# Reading an antibody interface on a helix-turn-helix regulator

The surface this antibody covers is a patch of short helices and connecting loops, where exposed proline and aromatic rings lie among asparagines, an aspartate and several arginines. It belongs to a helix-turn-helix transcriptional regulator from Bacilli, possibly one domain of the full protein. The binder is an Fv, a pair of heavy and light variable domains.

Target sequence: MSNFGSDVFEELERKGITQRQLAQALGISAPYLNDILNGRREATLQKERIKAYLKEKEEAKHGQR

Starting design: VH: QVQLVESGGGVVRPGRSLRLSCAASGFTFSSYTMNWVRQAPGKGLEWVAYIYDDGNVKYYRDSVKGRFTISRDDSKNTLYLQMNSLRTEDTAVYYCARDDRSDSGDTYQEIGMAVWGLGTTVTVSS VL: DIVMTQSPLSLSVTPGEPASISCRSSQSLLSSLGNNLLDWYLQKPGHSPQLLIYLASNRASGVPDRFSGSGSGTEYTLKISRVEAEDVGVYYCMQSQSDHLTFGQGTKLEIK

Computed backbone of the complex, before any changes:
Amino acid sequence: MSNFGSDVFEELERKGITQRQLAQALGISAPYLNDILNGRREATLQKERIKAYLKEKEEAKHGQR
Amino acid sequence: QVQLVESGGGVVRPGRSLRLSCAASGFTFSSYTMNWVRQAPGKGLEWVAYIYDDGNVKYYRDSVKGRFTISRDDSKNTLYLQMNSLRTEDTAVYYCARDDRSDSGDTYQEIGMAVWGLGTTVTVSS
Amino acid sequence: DIVMTQSPLSLSVTPGEPASISCRSSQSLLSSLGNNLLDWYLQKPGHSPQLLIYLASNRASGVPDRFSGSGSGTEYTLKISRVEAEDVGVYYCMQSQSDHLTFGQGTKLEIK
């Protein structure tokens, strides 16, 4: 079973994105994002926004014209 | 230097209200998550509430939920705890505490409550 | 809420000798990112609490290296390799794994 926080953390490392940069891009508190990734908060809507942001970054990397 | 100073404690009867303040100085207050922690006479530490740096997300211990409100005013570098419907079991020294996070390179991680005030005393008695 | 249980609740130590305090949690404190979300605090007589150890094993700034923390999951230990008179006070473990932070009951350390 995949772990949302650890999966996101590994993807951020691979992409060279810091947690602070992700929080800034999402317009949320960096401590709050860190707590979401540690599993301290359910934050279902924010998890969806995180997934969408990382998917967008992956598509931009491969499909850039 | 870095300093937190609580005020607003006092002696009140059950059912009354008090507002605690915590004045912050020596650091960028708006960048930090903040806590209230209390200690009843002769007892251990008990977490009360915490508020993120953006002021939007807040958490409370169950026994104070609905009665206490944590808030912050970043323009005044001040943390607040509005305490309504006070009970004798709320009698304690109330501390504010700054929650620190590490910002070392590619890791953003929790440090914990690294800076504490001196506390303000709340006594609720008949 | 996660219940934190400390043992012993009181400890009397001869200066220069080691001390060990354990903390057990009712749930694992291992986070999604692999961190053990357990801190140790010391409250010296008449003072505010001070952070000693965070994430189970990291010493906070200014904490002497005679203090060390260890453990994982549900069992954690704070060790003082050589107790000094300034170490007197009440030691608390605290979990930050859940929405509601909780402390252990405290362990009072005294000098014999």

Every structure here is modeled, and every outcome is a prediction rather than a measurement. Numbering runs sequentially along each chain. Binder residues are marked heavy or light, and unmarked residues belong to the target. Each candidate is built on, and compared with, the best design so far, called the incumbent.

## Heavy Y52L

Heavy Tyr52, in CDR-H2, rests against the target's Pro31, Tyr32 and Asp35 and hydrogen-bonds to Asp35 and Arg41. Replacing it with leucine is expected to hurt. The candidate has no reliable pose, so its contacts are unknown, but leucine probably cannot replace the flat ring and its hydroxyl. The start remains the incumbent.

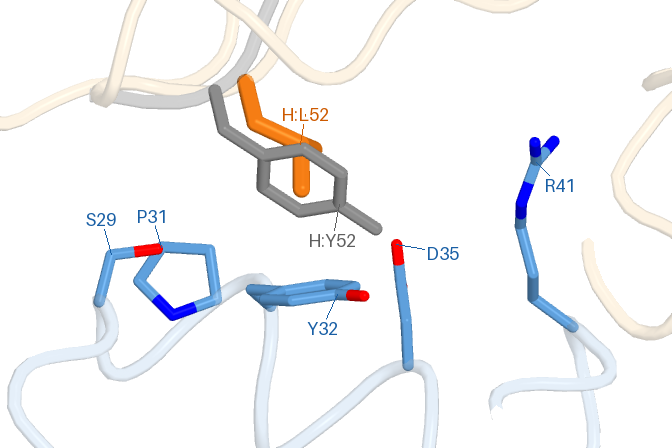
Heavy Y52L, with the old side chain in gray, the new one in orange, and target Pro31, Tyr32, Asp35 and Arg41 in blue. These views use one predicted model apiece and draw its polar contacts as dashes; the text counts only contacts that most of the models share.

## Heavy R101Y

In CDR-H3, heavy Arg101 forms a salt bridge with Asp35, lies against Pro31, and hydrogen-bonds to Asn34 and the Pro31 backbone. It also sits near the like-charged Arg40. A tyrosine here is expected to hurt and is not kept. No dependable bound structure emerges, though losing the salt bridge plausibly costs more than easing the repulsion returns.

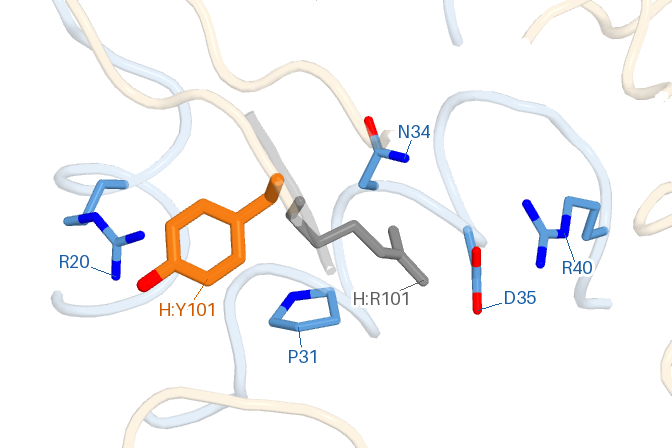
Heavy R101Y beside target Pro31, Asn34, Asp35 and Arg40.

## Heavy E110V / light L33Q

Heavy Glu110 in CDR-H3 makes a salt bridge with Arg40, while light Leu33 in CDR-L1 touches Gly5, Phe9, Leu37 and Asn38. Changing them to valine and glutamine is expected to help greatly, and this candidate becomes the incumbent.

Heavy Val110 only grazes Asp35 and Arg40, and light Gln33 stays against Phe9 and Asn38. Elsewhere, heavy Asp106 gains packing on Thr18 and hydrogen bonds with Gln19, while heavy Tyr108 loses its bond to Asn34 and light Ser31 leaves Asn38. The loops may settle into a better overall fit, but neither edit can be credited alone.

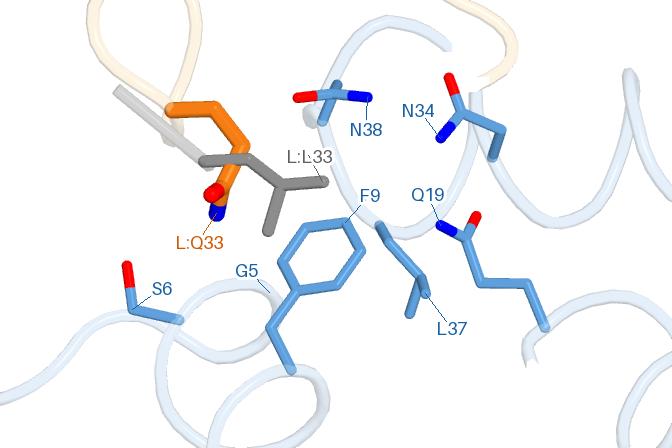
Light L33Q near target Gly5, Phe9, Leu37 and Asn38.

## Light S32Q/S98D

Light Ser32 in CDR-L1 hydrogen-bonds to the Asn38 backbone, and the backbone of light Ser98 in CDR-L3 bonds to Arg41. Glutamine and aspartate in their places are expected to hurt badly, so both serines stay.

Light Gln32 reaches the Ser2 backbone and merely leans on Asn38, while light Asp98 hardly meets Arg40 or Arg41. Heavy Asp106 also loses much of its hold on Thr18 and Gln19. The larger side chains may disturb loops that rely on close backbone contact.

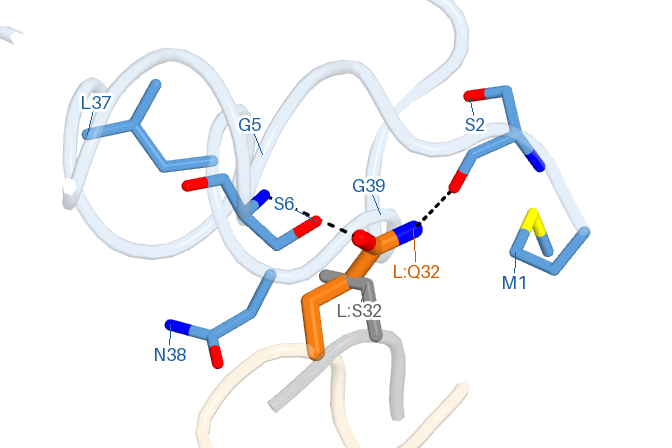
Light S32Q with target Ser2, Leu37, Asn38 and Gly39.

## Heavy Y50N/V57T

Within CDR-H2, heavy Tyr50 hydrogen-bonds to Arg41 and heavy Val57 lies against Tyr32. The swap to asparagine and threonine is expected to hurt, and the incumbent stands.

Heavy Thr57 still touches Tyr32, now joined by heavy Tyr59, but heavy Asn50 seems too short to hold Arg41. Heavy Asp106 loses its Gln19 contacts as well. Either loss could contribute.

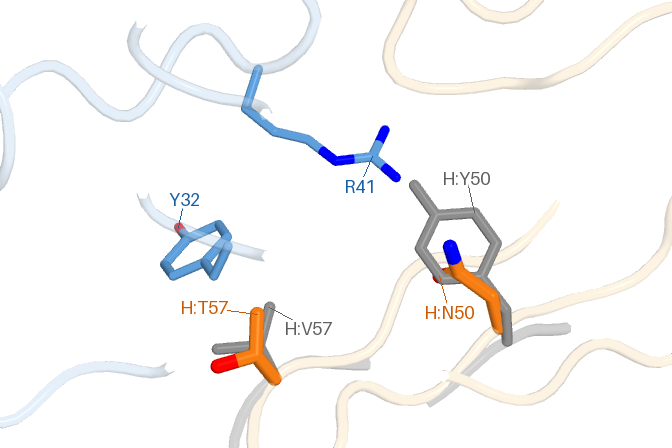
Heavy Y50N/V57T with target Tyr32 and Arg41.

## Heavy Y52D

Aspartate replaces heavy Tyr52, which spans Pro31, Tyr32 and Asp35 and bonds to Asp35 and Arg41. The edit is expected to hurt severely and is dropped. The model cannot place this candidate with confidence. Although a carboxylate could pair with Arg41, it offers little packing surface and might repel Asp35.

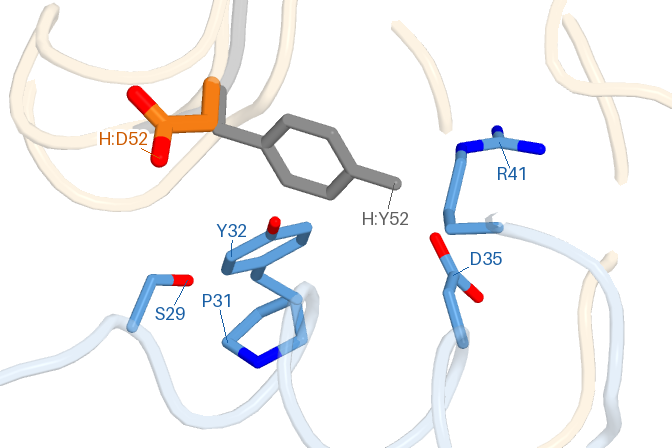
Heavy Y52D laid onto the earlier design's pose, with target Pro31, Tyr32, Asp35 and Arg41.

## Heavy D53N

Heavy Asp53 in CDR-H2 hydrogen-bonds to Ser29 and touches Pro31. Asparagine has nearly the same shape without the charge. This exchange is expected to hurt a great deal, so aspartate stays.

Heavy Asn53 keeps the Pro31 contact but loses the Ser29 bond, and heavy Tyr108 slips off Pro31. The site may need a carboxylate, for its charge or its strength as a hydrogen-bond acceptor.

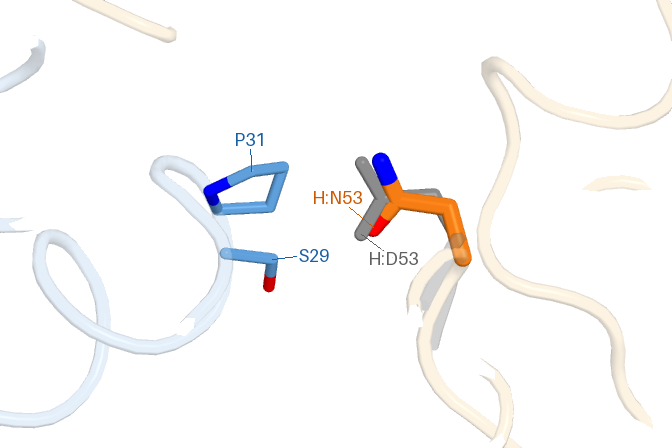
Heavy D53N beside target Ser29 and Pro31.

## Heavy Y52V/V57W

Both heavy Tyr52 and heavy Val57 contact Tyr32, and the former also engages Pro31, Asp35 and Arg41. Shrinking the first to valine while enlarging the second to tryptophan is expected to hurt substantially. The candidate has no trustworthy pose and is set aside. A nearby ring apparently does not make up for the missing tyrosine, though tryptophan may bring trouble of its own.

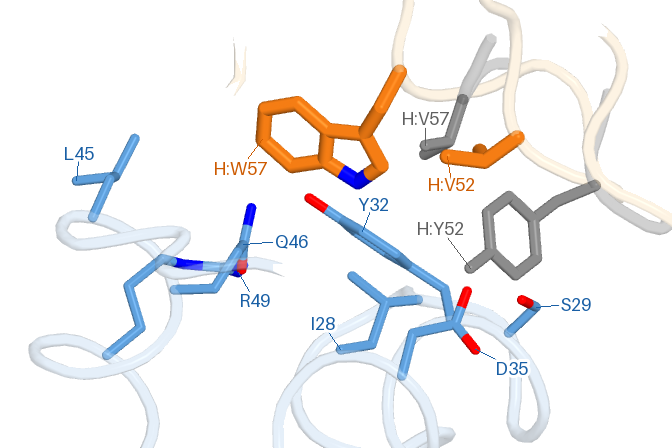
Heavy Y52V/V57W with target Ser29, Tyr32, Asp35 and Leu45.

## Light D99E

In the incumbent, light Asp99 of CDR-L3 only brushes Arg40, Arg41 and Glu42. Lengthening it to glutamate is expected to help, and the edit is carried forward. Light Glu99 lies against Arg41. The extra methylene probably supplies the reach while keeping a negative charge beside this basic loop.

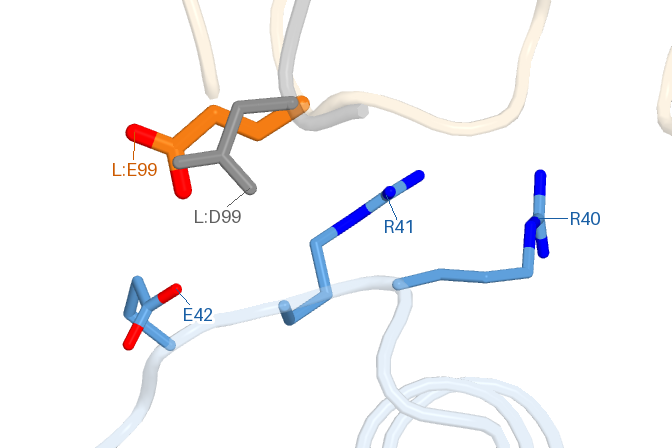
Light D99E with target Arg40, Arg41 and Glu42.

## Heavy R101I / light Q33L

Isoleucine replaces heavy Arg101, which touches Pro31 and pairs with Asp35. Light Gln33, against Phe9 and Asn38, returns to leucine. Together the edits are expected to hurt sharply, and neither is kept.

Light Leu33 recovers its contacts with Gly5 and Leu37, but heavy Ile101 finds no steady partner. Heavy Asp103 gains a salt bridge with Arg20, while heavy Asp54 leaves Ser29. Losing the Asp35 pairing is a likely cost, although the light edit may share the blame.

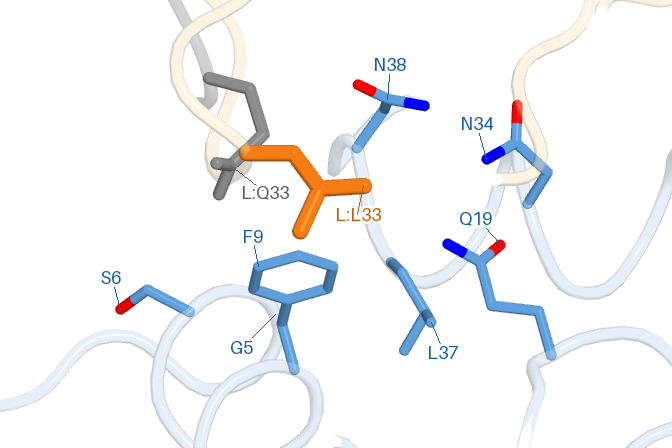
Light Q33L near target Gly5, Phe9, Leu37 and Asn38.

## Heavy D53N / light S32G

Heavy Asp53, which contacts Ser29 and Pro31, becomes asparagine. Light Ser32, which touches and hydrogen-bonds to Asn38, becomes glycine. The pair is expected to hurt greatly, leaving the incumbent in place.

Here heavy Asn53 retains the Ser29 bond, and light Gly32 still bonds to Asn38 through its backbone, so the local contacts explain little. If the heavy edit is responsible, lost charge fits both asparagine candidates better than a broken hydrogen bond does.

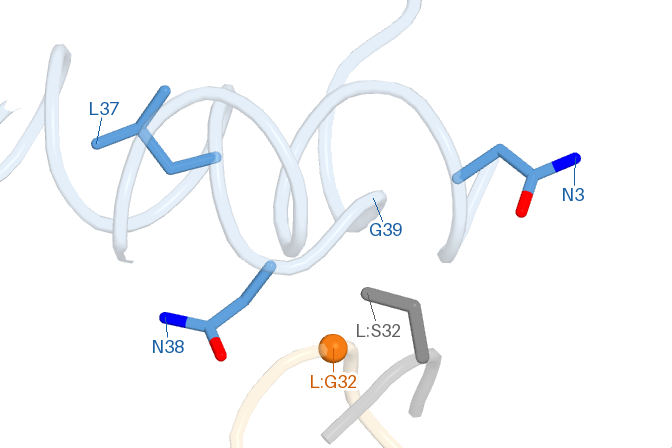
Light S32G with target Asn3, Leu37, Asn38 and Gly39.

## Heavy R101Y

Tyrosine is now tried on the current incumbent, where heavy Arg101 touches Pro31 and pairs with Asp35 near Arg40. It is expected to hurt, and arginine remains.

Heavy Tyr101 makes only glancing contact with Arg20. Heavy Asp103 and heavy Tyr108 gain polar contacts, while heavy Asp54 and heavy Asp106 lose some. Every replacement tried here removes the positive charge facing Asp35, which is the likeliest common cause.

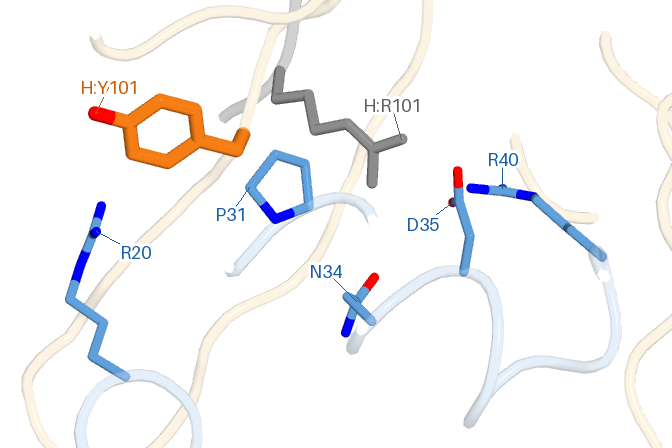
Heavy R101Y with target Arg20, Pro31, Asp35 and Arg40.

## Heavy Y52N

This edit puts a small, neutral amide where heavy Tyr52 covers Pro31 and Tyr32 and bonds to Asp35 and Arg41. Expected to hurt badly, it is discarded. No convincing pose is found, which suggests that hydrogen-bonding ability is insufficient without tyrosine's reach and ring.

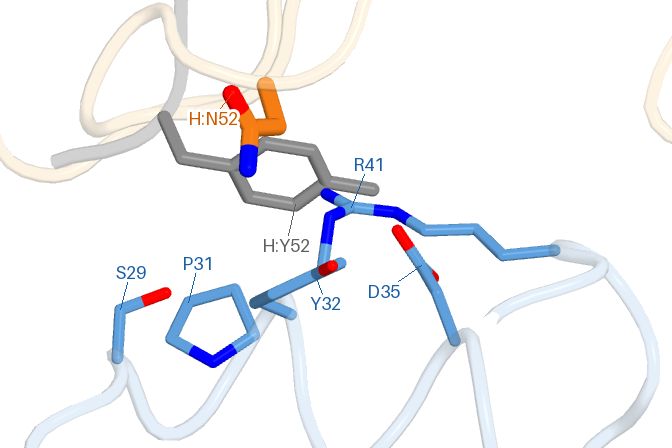
Heavy Y52N near target Pro31, Tyr32, Asp35 and Arg41.

## Heavy D53Y

Heavy Asp53, next to Ser29 and Pro31, is exchanged for tyrosine. The change is expected to hurt severely, and the incumbent holds. With the pose uncertain, crowding is only a guess. Like asparagine, however, tyrosine removes the negative charge.

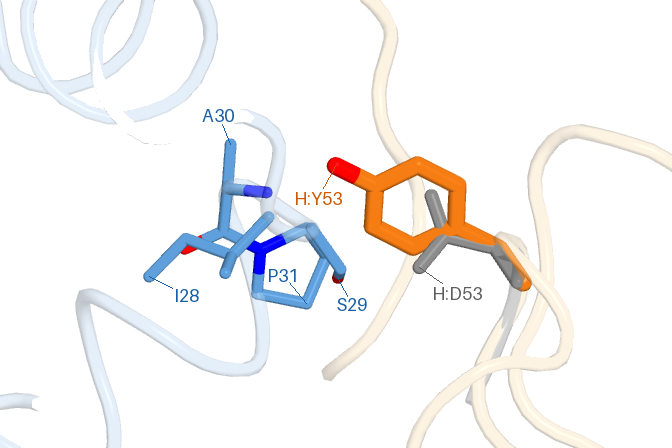
Heavy D53Y laid onto the earlier design's pose, with target Ile28, Ser29, Ala30 and Pro31.

## Heavy D106W / light S98E

Heavy Asp106 in CDR-H3 sits against Thr18 and Gln19 and hydrogen-bonds to the backbone of Gln19 and Arg20. Light Ser98 bonds to Arg41 through its own backbone. Substituting tryptophan and glutamate is expected to hurt by a wide margin, so neither goes forward.

Heavy Trp106 spreads over Gly16, Ile17 and Thr18 without those hydrogen bonds, and light Glu98 scarcely reaches Arg40 or Arg41. The new packing seems a poor trade for the polar contacts lost at both sites.

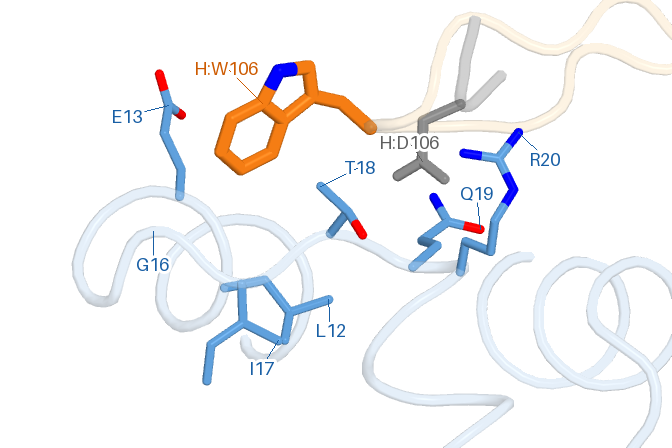
Heavy D106W with target Gly16, Ile17, Thr18, Gln19 and Arg20.

## Heavy D106Y/V110H

Tyrosine replaces heavy Asp106 at Thr18, Gln19 and Arg20, while histidine replaces heavy Val110, which skims Asp35 and Arg40. This combination is expected to hurt and is not adopted.

Heavy Tyr106 keeps Thr18 packing and backbone bonding to Gln19 but loses the Arg20 bond. Heavy His110 hardly engages Arg40, and heavy Thr107 loses its bond to Asn34. Aspartate may suit the backbone amides at the start of this target helix better than either aromatic residue, though no candidate tests that alone.

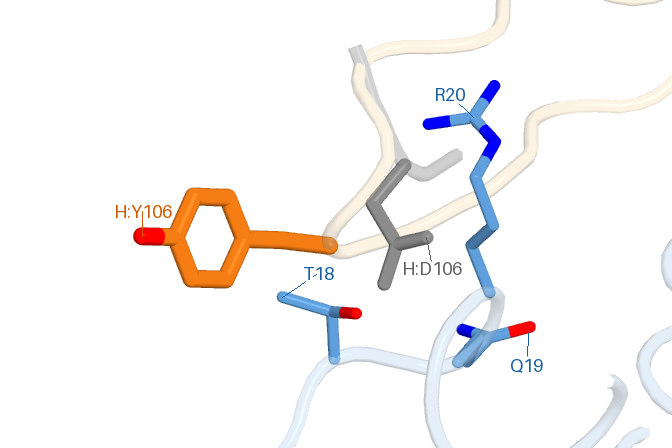
Heavy D106Y beside target Thr18, Gln19 and Arg20.

## Light L37Y

Light Leu37 in CDR-L1 rests against Arg40. Tyrosine in its place is expected to help, giving a new incumbent.

Light Tyr37 also lies against Arg40, and an aromatic face plausibly suits the flat, positive guanidinium group better. Nearby hydrogen bonds shift too and may contribute: light Gln33 reaches Asn3 and light Gln97 reaches the Gly39 backbone, while light Ser32 releases the Asn38 backbone.

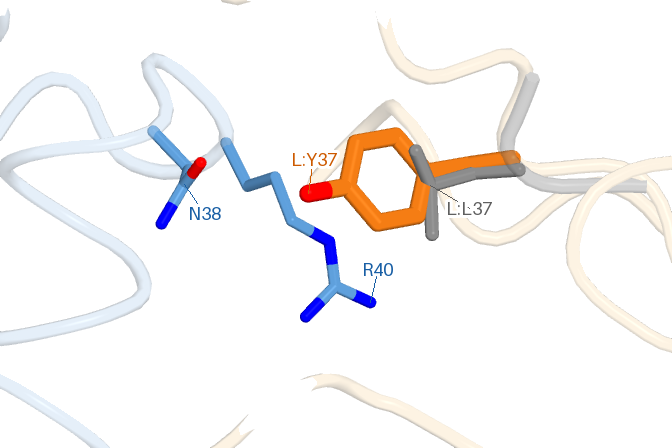
Light L37Y with target Asn38 and Arg40.

## Heavy E110V with light L33Q/L37Y/D99E

The best design overall carries these four edits. Together they are expected to help greatly relative to the start, and the interface is modeled with confidence.

Final design: VH: QVQLVESGGGVVRPGRSLRLSCAASGFTFSSYTMNWVRQAPGKGLEWVAYIYDDGNVKYYRDSVKGRFTISRDDSKNTLYLQMNSLRTEDTAVYYCARDDRSDSGDTYQVIGMAVWGLGTTVTVSS VL: DIVMTQSPLSLSVTPGEPASISCRSSQSLLSSQGNNYLDWYLQKPGHSPQLLIYLASNRASGVPDRFSGSGSGTEYTLKISRVEAEDVGVYYCMQSQSEHLTFGQGTKLEIK

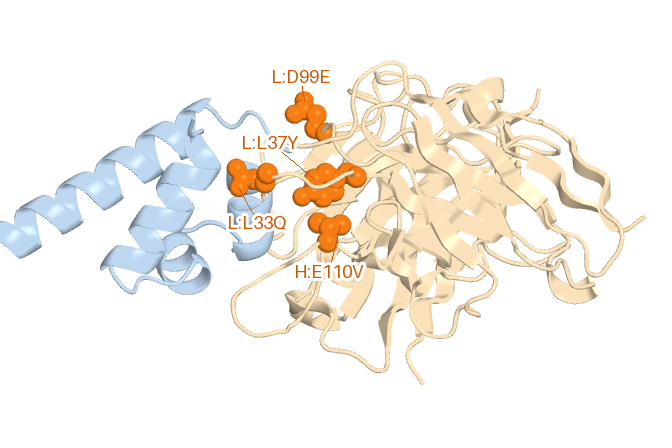
The final complex, with the target in pale blue, the binder in pale orange, and side chains that differ from the start as orange spheres.

## What this target wants from a binder

The predictions favor a heavy chain anchored around the target's Pro31, Tyr32 and Asp35. Heavy Tyr52 supplies a ring and hydroxyl, heavy Asp53 a carboxylate beside Ser29, and heavy Arg101 a positive partner for Asp35. Heavy Tyr108 also covers this helix but is never varied. With support only from paired edits, the predictions also prefer heavy Tyr50 at Arg41 and heavy Asp106 at Gln19 and Arg20.

On the light chain, they favor the aromatic light Tyr37 against Arg40 and the longer acid, light Glu99, against Arg41. Polar light Gln33 and small, uncharged heavy Val110 are favored as a pair.

The clearest changes to avoid are removing the ring at heavy 52 or the charge at heavy 53 or heavy 101. More tentatively, the predictions disfavor aromatic bulk at heavy 106, acids at light 98 and replacement of light Ser32. Even on this arginine-rich surface, an acidic side chain seems useful only where its position and length fit a partner.